A glutamate juts from a loop of the target, a MobA/VirD2-like nuclease domain-containing protein from Sphingobacteriaceae, near a methionine-bearing helix and another rich in leucines. Facing it is a four-helix minibinder of 94 residues. All structures and binding effects here are predicted from computer-generated interfaces, not measured.

Target: MMGKVVKSGRSFKGCVEYCMLKKGAEVLSADGIRSDTVAHAIADFNMQRKMRPSLGHAVGHIALNWSPEDAPVLTDEIMVAVAREYLAKMKISDTQVLMVRHHDTKHPHLHIVYNRVNNEGRTIDDANQRWKNVRASKALTLKHGFHIATGKNNVNRQNLNGADKVKYQIHDQIMALLPKAKSMAELQKLLLKQGIGIQYKYRSGTDEVQGISFSKGGYQFKGSEIDRNYSFGKISLQLAKNEQMFREEGKDLLPVDKQEQKKSLADELREILGHSQQDSPPVQDEKWSTSVKIEPPTRFTSGPLGDLFAPMAQLSDDVDDEAIHGRNRRRTKKARTNKR

Starting binder: MSKNKRFIMKMLRNLFRYFFSGDSSPKSLNFAARMFLRYARMILKLAGGGPDYNRLAKKFERRLKNMDNDEMVKEVKDFQKLFKEFEEEEKKER

Co-folded model of the target and the binder:
């Protein structure tokens, strides 16, 4: 596996269109963006870049490439999981990410587009990415037992016998599928589709599970032997965390009005900004506060963000029903739209 | 309301409309709500810069981590009401 770091770009439109509009392109992941249309992905990337308008080269682009010999073990889930490890090693975190698989060559490859303006409005440094890429690519190639394309005869390549190969396959499937499961029963079903069986070790004379083992192709390994984090206890903890996150997945926003016993964020905002529209008592001044008078952010009135927030036609009466449509192509224009 | 507070309110309202208006492709209202709150938190940190705004931005962050979908629906409805009230007040002023 080897990453190719593309020089940081200026146009999310150009980069996203290249990645998503390629024939046979398949979006494998979209973090903090909409990927249902190319236009939505571009708009969401461009929205976040406006939090740092001085950064002209906000587009990050990396292509991950594998040997054709790795293709039989590269599921979409494995490609995404390895890509996330790669991004962590590259210090690319807490930002918008798009992952798109292409099928135009014999080499399995995944395009990663990310925003150099992170979710906190800070710049992700692109210095030394070539050196970080070489180190990250080598480390992940060794960790996952991916093919090494050189004539250099490395121990990893020659040590991929039947047992070691199966152990890597089980490890990579657990890594890819565990985040997608909310229970041990669901994880078992997902792994079984990949030919991986689960066996439990019980406390003598009880139904209490003490350990877990994984089997494939006539080989069996204890979970802790595969990875220190794949003990029964640690997998169970991760599944419980996953269940909490999944309770919110797939629900549409519904008008549910139960009660108002605690302050909403809108009420907190009303208290600071909106509803108390008077009333600053004319007090004076605490001159002694000498305070720093908070400078209004002129960058929001005259900068690129100002253009985004220019006056728009309001559609307040339609917000309940039509907000679901998610139209965003007219950031600075009247967004009056009709269903046809 | 002060000039700066009015400007921040206009930015937040426009952000809300960006995620919740138009006839775009259908999507998750959960995604739109989470993105609105994330960017609203960033606006409060960058535009406000004072202790009150920083405290509110931290509340936004905690709610983003801990809200379920029913709480999310309630928050979006409360913001819709707030921005509708704000627009009505703006019309009366001019």
């Amino acid at each position: 596996m080897m990453g190719k770091v593309v020089k940081s770009g200026r146009s999310f439109k150009g980069c996203v269109e290249y990645c998503m509009l390629k024939k046979g392109a398949e979006v494998l992941s979209a973090d903090g963006i909409r990927s249902d249309t190319v236009a939505h992905a571009i708009a969401d990337f461009n929205m976040q870049r406006k939090m740092r308008p001085s950064l002209g080269h906000a587009v990050g682009h990396i292509a991950l490439n594998w040997s054709p010999e790795d293709a039989p073990v590269l599921t979409d889930e494995i490609m995404v999981a390895v890509a996330r490890e790669y991004l962590a090693k590259m210090k690319i975190s807490d930002t918008q990410v798009l992952m798109v698989r292409h099928h135009d060559t014999k080499h399995p490859h995944l395009h990663i587009v990310y925003n150099r303006v992170n979710n906190e409005g800070r710049t992700i440094d692109d210095a030394n990415q070539r050196w970080k890429n070489v180190r990250a690519s080598k480390a992940l190639t060794l960790k996952h037992g991916f093919h090494i394309a050189t004539g250099k005869n490395n121990v990893n390549r020659q040590n991929l016998n039947g047992a070691d190969k199966v152990k890597y396959q089980i490890h990579d499937q657990i890594m890819a599928l565990l985040p997608k499961a909310k229970s041990m029963a669901e994880l078992q079903k997902l792994l079984l589709k990949q030919g991986i069986g689960i066996q439990y070790k019980y406390r003598s004379g009880t139904d209490e599970v003490q350990g877990i083992s994984f089997s494939k192709g006539g080989y069996q390994f204890k979970g802790s032997e595969i990875d220190r984090n794949y003990s029964f206890g640690k997998i169970s903890l991760q599944l419980a965390k996953n269940e909490q996150m999944f309770r919110e997945e797939g629900k549409d926003l519904l008008p549910v009005d139960k009660q108002e016993q605690k302050k909403s964020l809108a009420d907190e905002l009303r208290e600071i900004l909106g509803h108390s529209q008077q009333d600053s008592p004319p007090v004076q001044d605490e001159k002694w506060s000498t305070s720093v008078k908070i400078e209004p952010p002129t960058r929001f009135t005259s900068g690129p963000l100002g253009d985004l927030f220019a006056p728009m036609a309001q559609l307040s009466d339609d917000v309940d029903d039509e907000a679901i449509h998610g139209r965003n192509r007219r950031r600075t224009k009247k967004a009056r739209t009709n269903k046809r | 309301m002060s000039k700066n507070k009015r400007f921040i309110m206009k930015m937040l309202r426009n952000l809300f409309r960006y995620f919740f208006s138009g006839d775009s492709s259908p999507k998750s209202l959960n995604f739109a709500a989470r993105m609105f709150l994330r960017y609203a938190r960033m606006i409060l940190k960058l535009a406000g810069g004072g202790p009150d705004y920083n405290r509110l931005a931290k509340k936004f962050e905690r709610r983003l981590k801990n809200m379920d979908n029913d709480e999310m629906v309630k928050e979006v409805k409360d913001f819709q009401k707030l921005f509708k009230e704000f627009e009505e007040e703006e019309k009366k002023e001019r």

Each mutant is compared with its parent, the best design so far. Swaps are always in the binder, and the residues they contact are the target's.

## Positions 41 and 60

Do R to E at position 41 and F to H at position 60 give better predicted affinity? No, poorer, and the parent stays. R41 on helix 2 forms a salt bridge with the target's E120, while F60 on helix 3 rests against L265. The mutant has no reliable pose, but charge repulsion or a more polar ring beside leucine could be responsible.

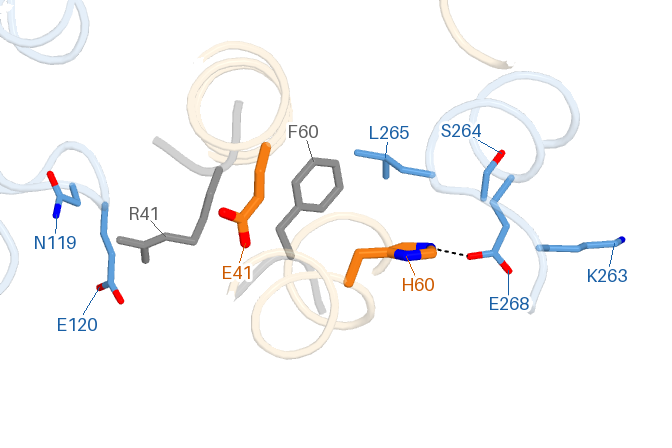
The swaps at 41 and 60 near the target's E120 and L265, with old side chains gray, new ones orange and target residues blue. Dashes in these pictures mark polar contacts in a single prediction; a bond that most other predictions lack is treated as absent in the text.

## Position 44

Consider L to V at position 44. Does it raise, lower or preserve predicted binding? It roughly preserves it, and the parent stays. L44 on helix 2 only grazes the target's L269, so there may be little to lose, though the mutant's pose is uncertain.

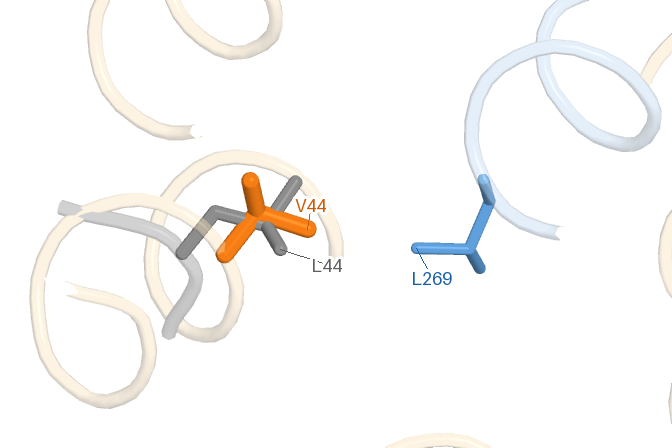
L to V at 44, laid onto the parent's pose beside the target's L269.

## Positions 15, 19 and 45

With L to V at position 15, F to Y at position 19 and K to R at position 45, does the mutant gain or lose affinity? It gains greatly in the prediction and becomes the parent.

On helix 1, V15 withdraws from the target's M47, while Y19 settles against it, replacing a phenylalanine that merely brushed D44. On helix 2, R45 keeps lysine's salt bridge to E120 and adds packing and a backbone hydrogen bond there, despite the nearby positive R122. The pose shifts, and the binder's Y18 reaches A43 and D44. Arginine's broad, hydrogen-bonding tip plausibly helps, but no swap can be credited alone.

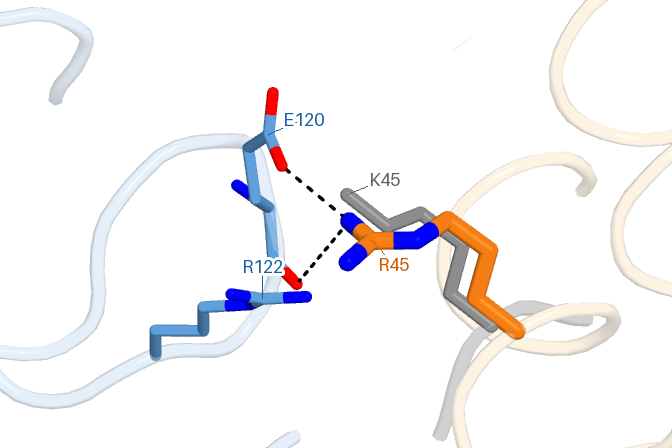
K to R at 45 with the target's E120 and R122.

## Positions 19 and 75

Do Y to E at position 19 and E to R at position 75 disrupt association? Yes, severely in the model, so both are dropped. Y19 covers the target's M47. E75, on helix 4, lies against S264 and L265 and hydrogen-bonds to the L265 backbone. No dependable pose emerges, but glutamate is a poor cover for methionine, and arginine cannot accept that hydrogen bond.

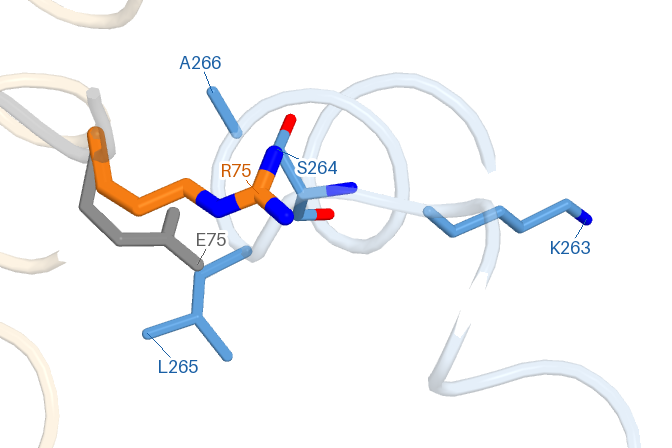
E to R at 75, laid onto the parent's pose near the target's S264 and L265.

## Position 46

For predicted binding, is L to V at position 46 an upgrade or a downgrade? A large downgrade, and leucine stays. L46 on helix 2 touches the target's G121 and W288, whereas valine touches M51 and W288. In the shifted pose, the binder's R41 gains a hydrogen bond to the N119 backbone, but Y39 loses its bond to Q48 and R45 its bond to the E120 backbone. Leucine's reach may help seat this helix against the loop.

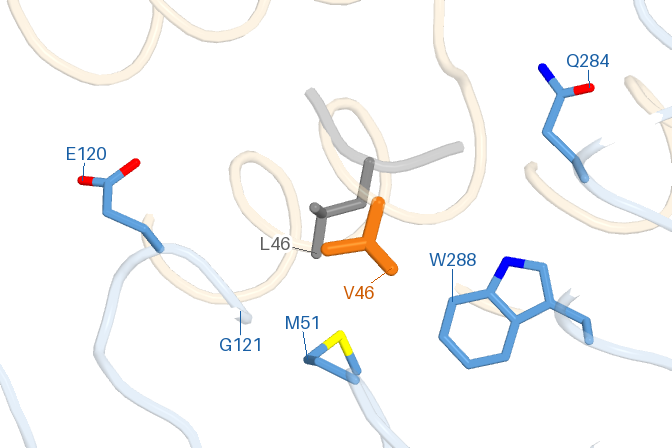
L to V at 46 among the target's M51, G121 and W288.

## Positions 41 and 63

Do R to H at position 41 and R to I at position 63 improve computed affinity? No, it is about equal, and the parent stays. H41 gives up the salt bridge to the target's E120. On helix 3, I63 keeps contact with L265 but loses arginine's salt bridge to E260 and backbone bonds to E260 and K263. These links seem dispensable, or are offset as the binder's M42 meets G121.

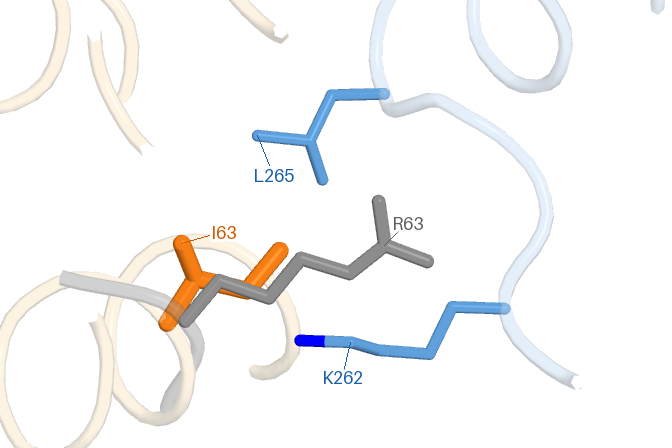
R to I at 63 beside the target's K262 and L265.

## Position 39

Take Y to Q at position 39. Does predicted binding rise, fall or hold? It rises, making this the parent. Y39 on helix 2 lies against the target's M47, Q48 and M51 and hydrogen-bonds to Q48 and Q96. Glutamine keeps only M47. However, the pose shifts, bringing the binder's V15 onto M47 and F31 onto D44. Removing the bulky ring may let its neighbors fit better.

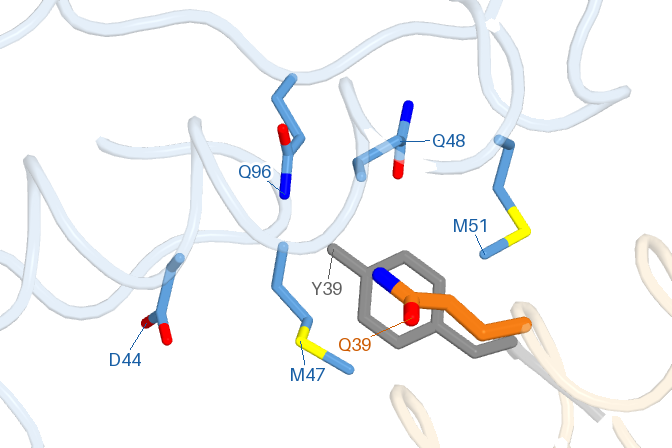
Y to Q at 39 with the target's M47, Q48, M51 and Q96.

## Positions 18 and 42

Is affinity gained or lost with Y to H at position 18 and M to V at position 42? It is predicted to be gained, and both swaps carry forward.

H18 on helix 1 retains tyrosine's packing on the target's A43 and M47 and a hydrogen bond to D44, shedding backbone bonds and contact with L308. V42 on helix 2 keeps M51 and E120 but releases Q48 and N119. Other contacts vanish too, so the contacts do not explain the gain. Smaller side chains may simply fit more comfortably.

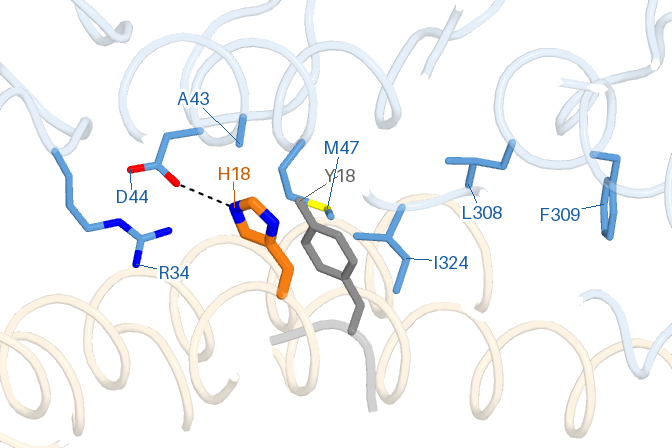
Y to H at 18 near the target's A43, D44 and M47.

## Positions 5, 10 and 60

Do K to E at position 5, K to R at position 10 and F to M at position 60 disrupt association? No, modelled association is essentially unaffected, and the parent stays. On helix 1, E5 still touches the target's L273 but loses lysine's backbone bonds to L273 and H275. Position 10 has no stable partner either way. M60 covers L265 as phenylalanine does, suggesting that another nonpolar side chain can serve, although new helix 3 contacts may compensate.

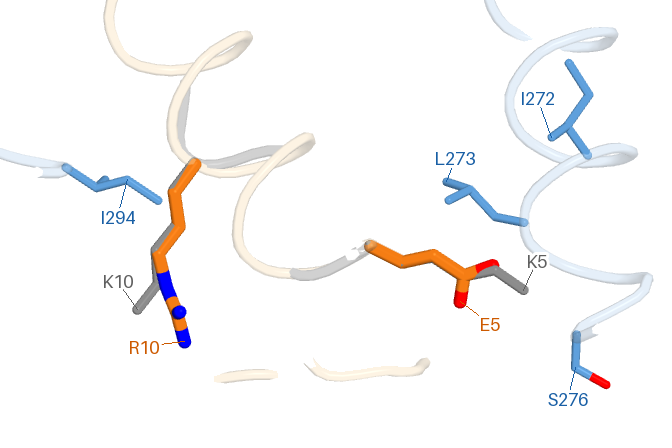
K to E at 5 and K to R at 10, with the target's L273 and I294.

## Positions 42 and 52

Are V to W at position 42 and D to Q at position 52 an upgrade or a downgrade? A steep predicted downgrade, so neither is kept. Position 52 on helix 3 touches the target's I272 either way. W42 keeps M51 and E120, adds N119 and G121, and hydrogen-bonds to the E120 backbone, while the binder's R45 loses its own bond there. The large ring may crowd the loop, though the swaps are not separated.

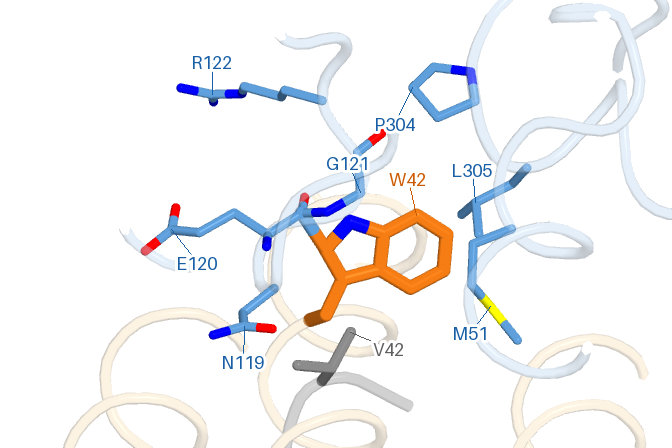
V to W at 42 with the target's M51 and residues N119 to R122.

## Position 5

Does K to Q at position 5 give better predicted affinity? No, about the same, and lysine stays. Like glutamate, glutamine keeps contact with the target's L273 without the backbone bonds to L273 and H275. Those bonds appear to contribute little.

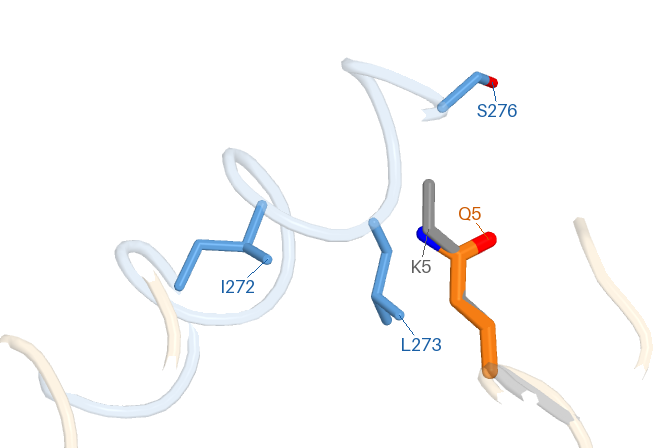
K to Q at 5 beside the target's I272 and L273.

## Positions 7 and 15

Consider F to Y at position 7 and V to L at position 15. Do they raise, lower or preserve binding? They preserve it in the model, leaving the parent in place. On helix 1, Y7 loses phenylalanine's contact with the target's L308, while L15 meets M47 as valine does. The binder's Y19 leaves M47 and its I43 leaves M51, but Q39 engages Q48 and M51. The exchanges may cancel out.

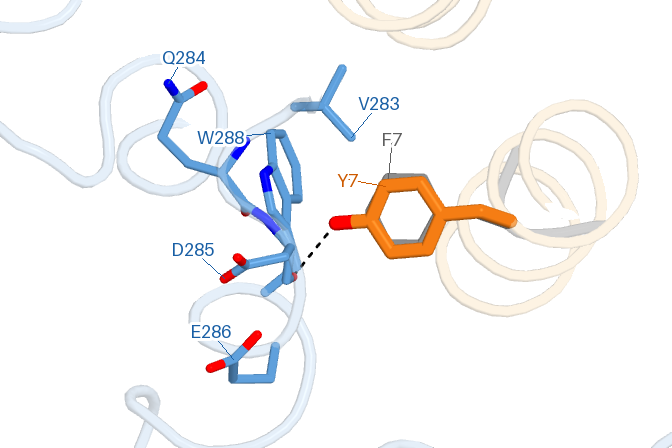
F to Y at 7 near the target's V283 and W288.

## Positions 31, 52 and 94

With F to M at position 31, D to M at position 52 and R to Y at position 94, is affinity gained or lost? Much is lost in the prediction, and the parent stays. M31 on helix 2 keeps the target's I33 and R34 but misses G32. M52 still touches I272, and the terminal position 94 remains unengaged. Such small changes explain little: a flat ring may suit the G32 loop, or aspartate at 52 may matter.

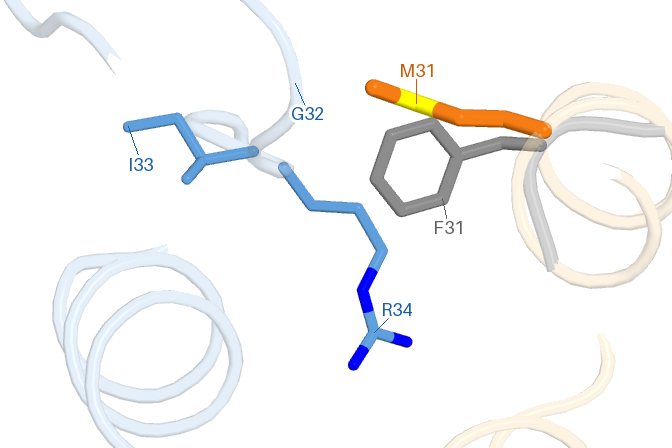
F to M at 31 against the target's G32, I33 and R34.

## Positions 2, 42 and 75

Do S to H at position 2, V to E at position 42 and E to F at position 75 disrupt association? Yes, strongly in the model, and all are discarded. Position 2, in the binder's opening loop, only skims the target around S280 either way. E42 keeps valine's partners but puts negative charge beside the target's E120, and both the R41 salt bridge and the R45 backbone bond disappear. F75 retains packing on L265 but loses S264 and the backbone hydrogen bond. Repulsion and that lost bond are both plausible causes.

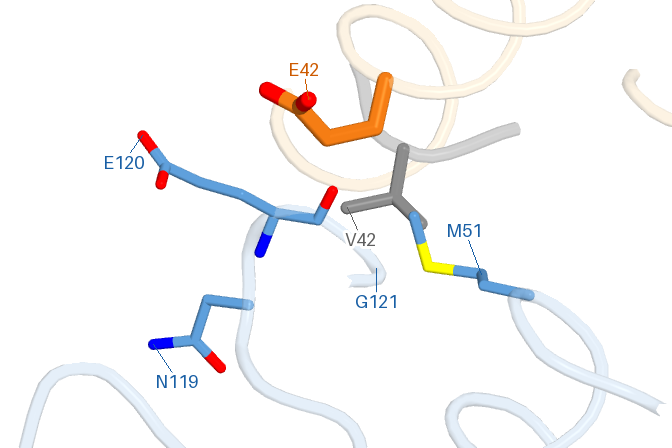
V to E at 42 beside the target's M51 and E120.

## Positions 7, 10 and 62

For predicted binding, are F to I at position 7, K to R at position 10 and R to W at position 62 an upgrade or a downgrade? Neither; the move is sideways, and the parent stays. I7 trades the target's L308 for S289, and R10 finds I294. On helix 3, W62 touches Q261 and bonds to the D252 backbone, where arginine has no lasting partner. These peripheral contacts seem to add little.

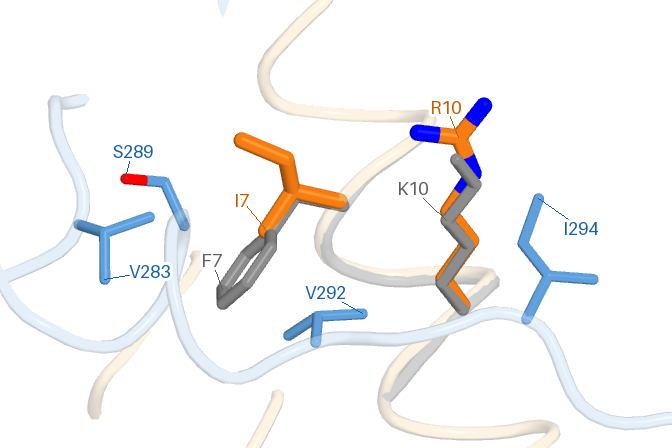
F to I at 7 and K to R at 10, near the target's S289 and I294.

## What the target wants

The best design carries V15, H18, Y19, Q39, V42 and R45. It has a confidently modelled interface and is predicted to bind far better than the starting binder.

Final binder: MSKNKRFIMKMLRNVFRHYFSGDSSPKSLNFAARMFLRQARVILRLAGGGPDYNRLAKKFERRLKNMDNDEMVKEVKDFQKLFKEFEEEEKKER

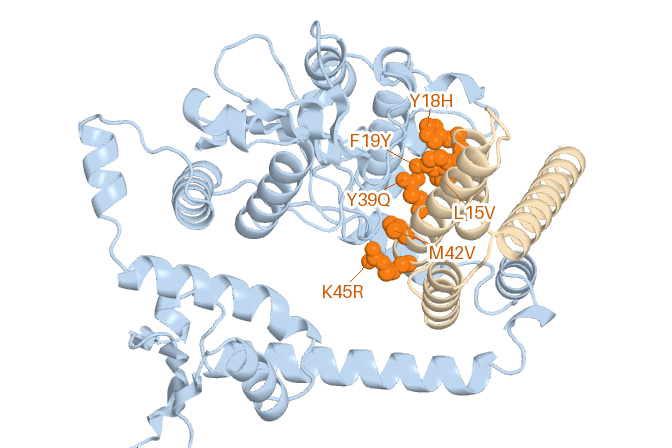
The final complex, with the target pale blue, the binder pale orange and changed side chains as orange spheres.

At the target's E120 loop, the predictions favor arginine at binder position 45, a compact, uncharged residue at 42, and leucine over valine at 46. Around the target's A43, D44 and M47, they favor an aliphatic side chain at 15, histidine at 18, tyrosine at 19, and glutamine over tyrosine at 39. F31 covers the target's G32 loop.

Along the target's helix from L265 to L273, the binder's Y53, L56, F60, F79 and L82 supply nonpolar packing, E75 and D78 add hydrogen bonds, and K59 and E85 pair with the target's E268 and R270. Several of these are never varied, so their importance is inferred from contacts.

Positions 5, 7, 10, 62 and 63 look tolerant. The predictions argue against acids at 19, 41 or 42, tryptophan at 42, and replacing D52 or E75, although each warning comes from combined swaps. Throughout, they favor a comfortable fit over simply adding contacts.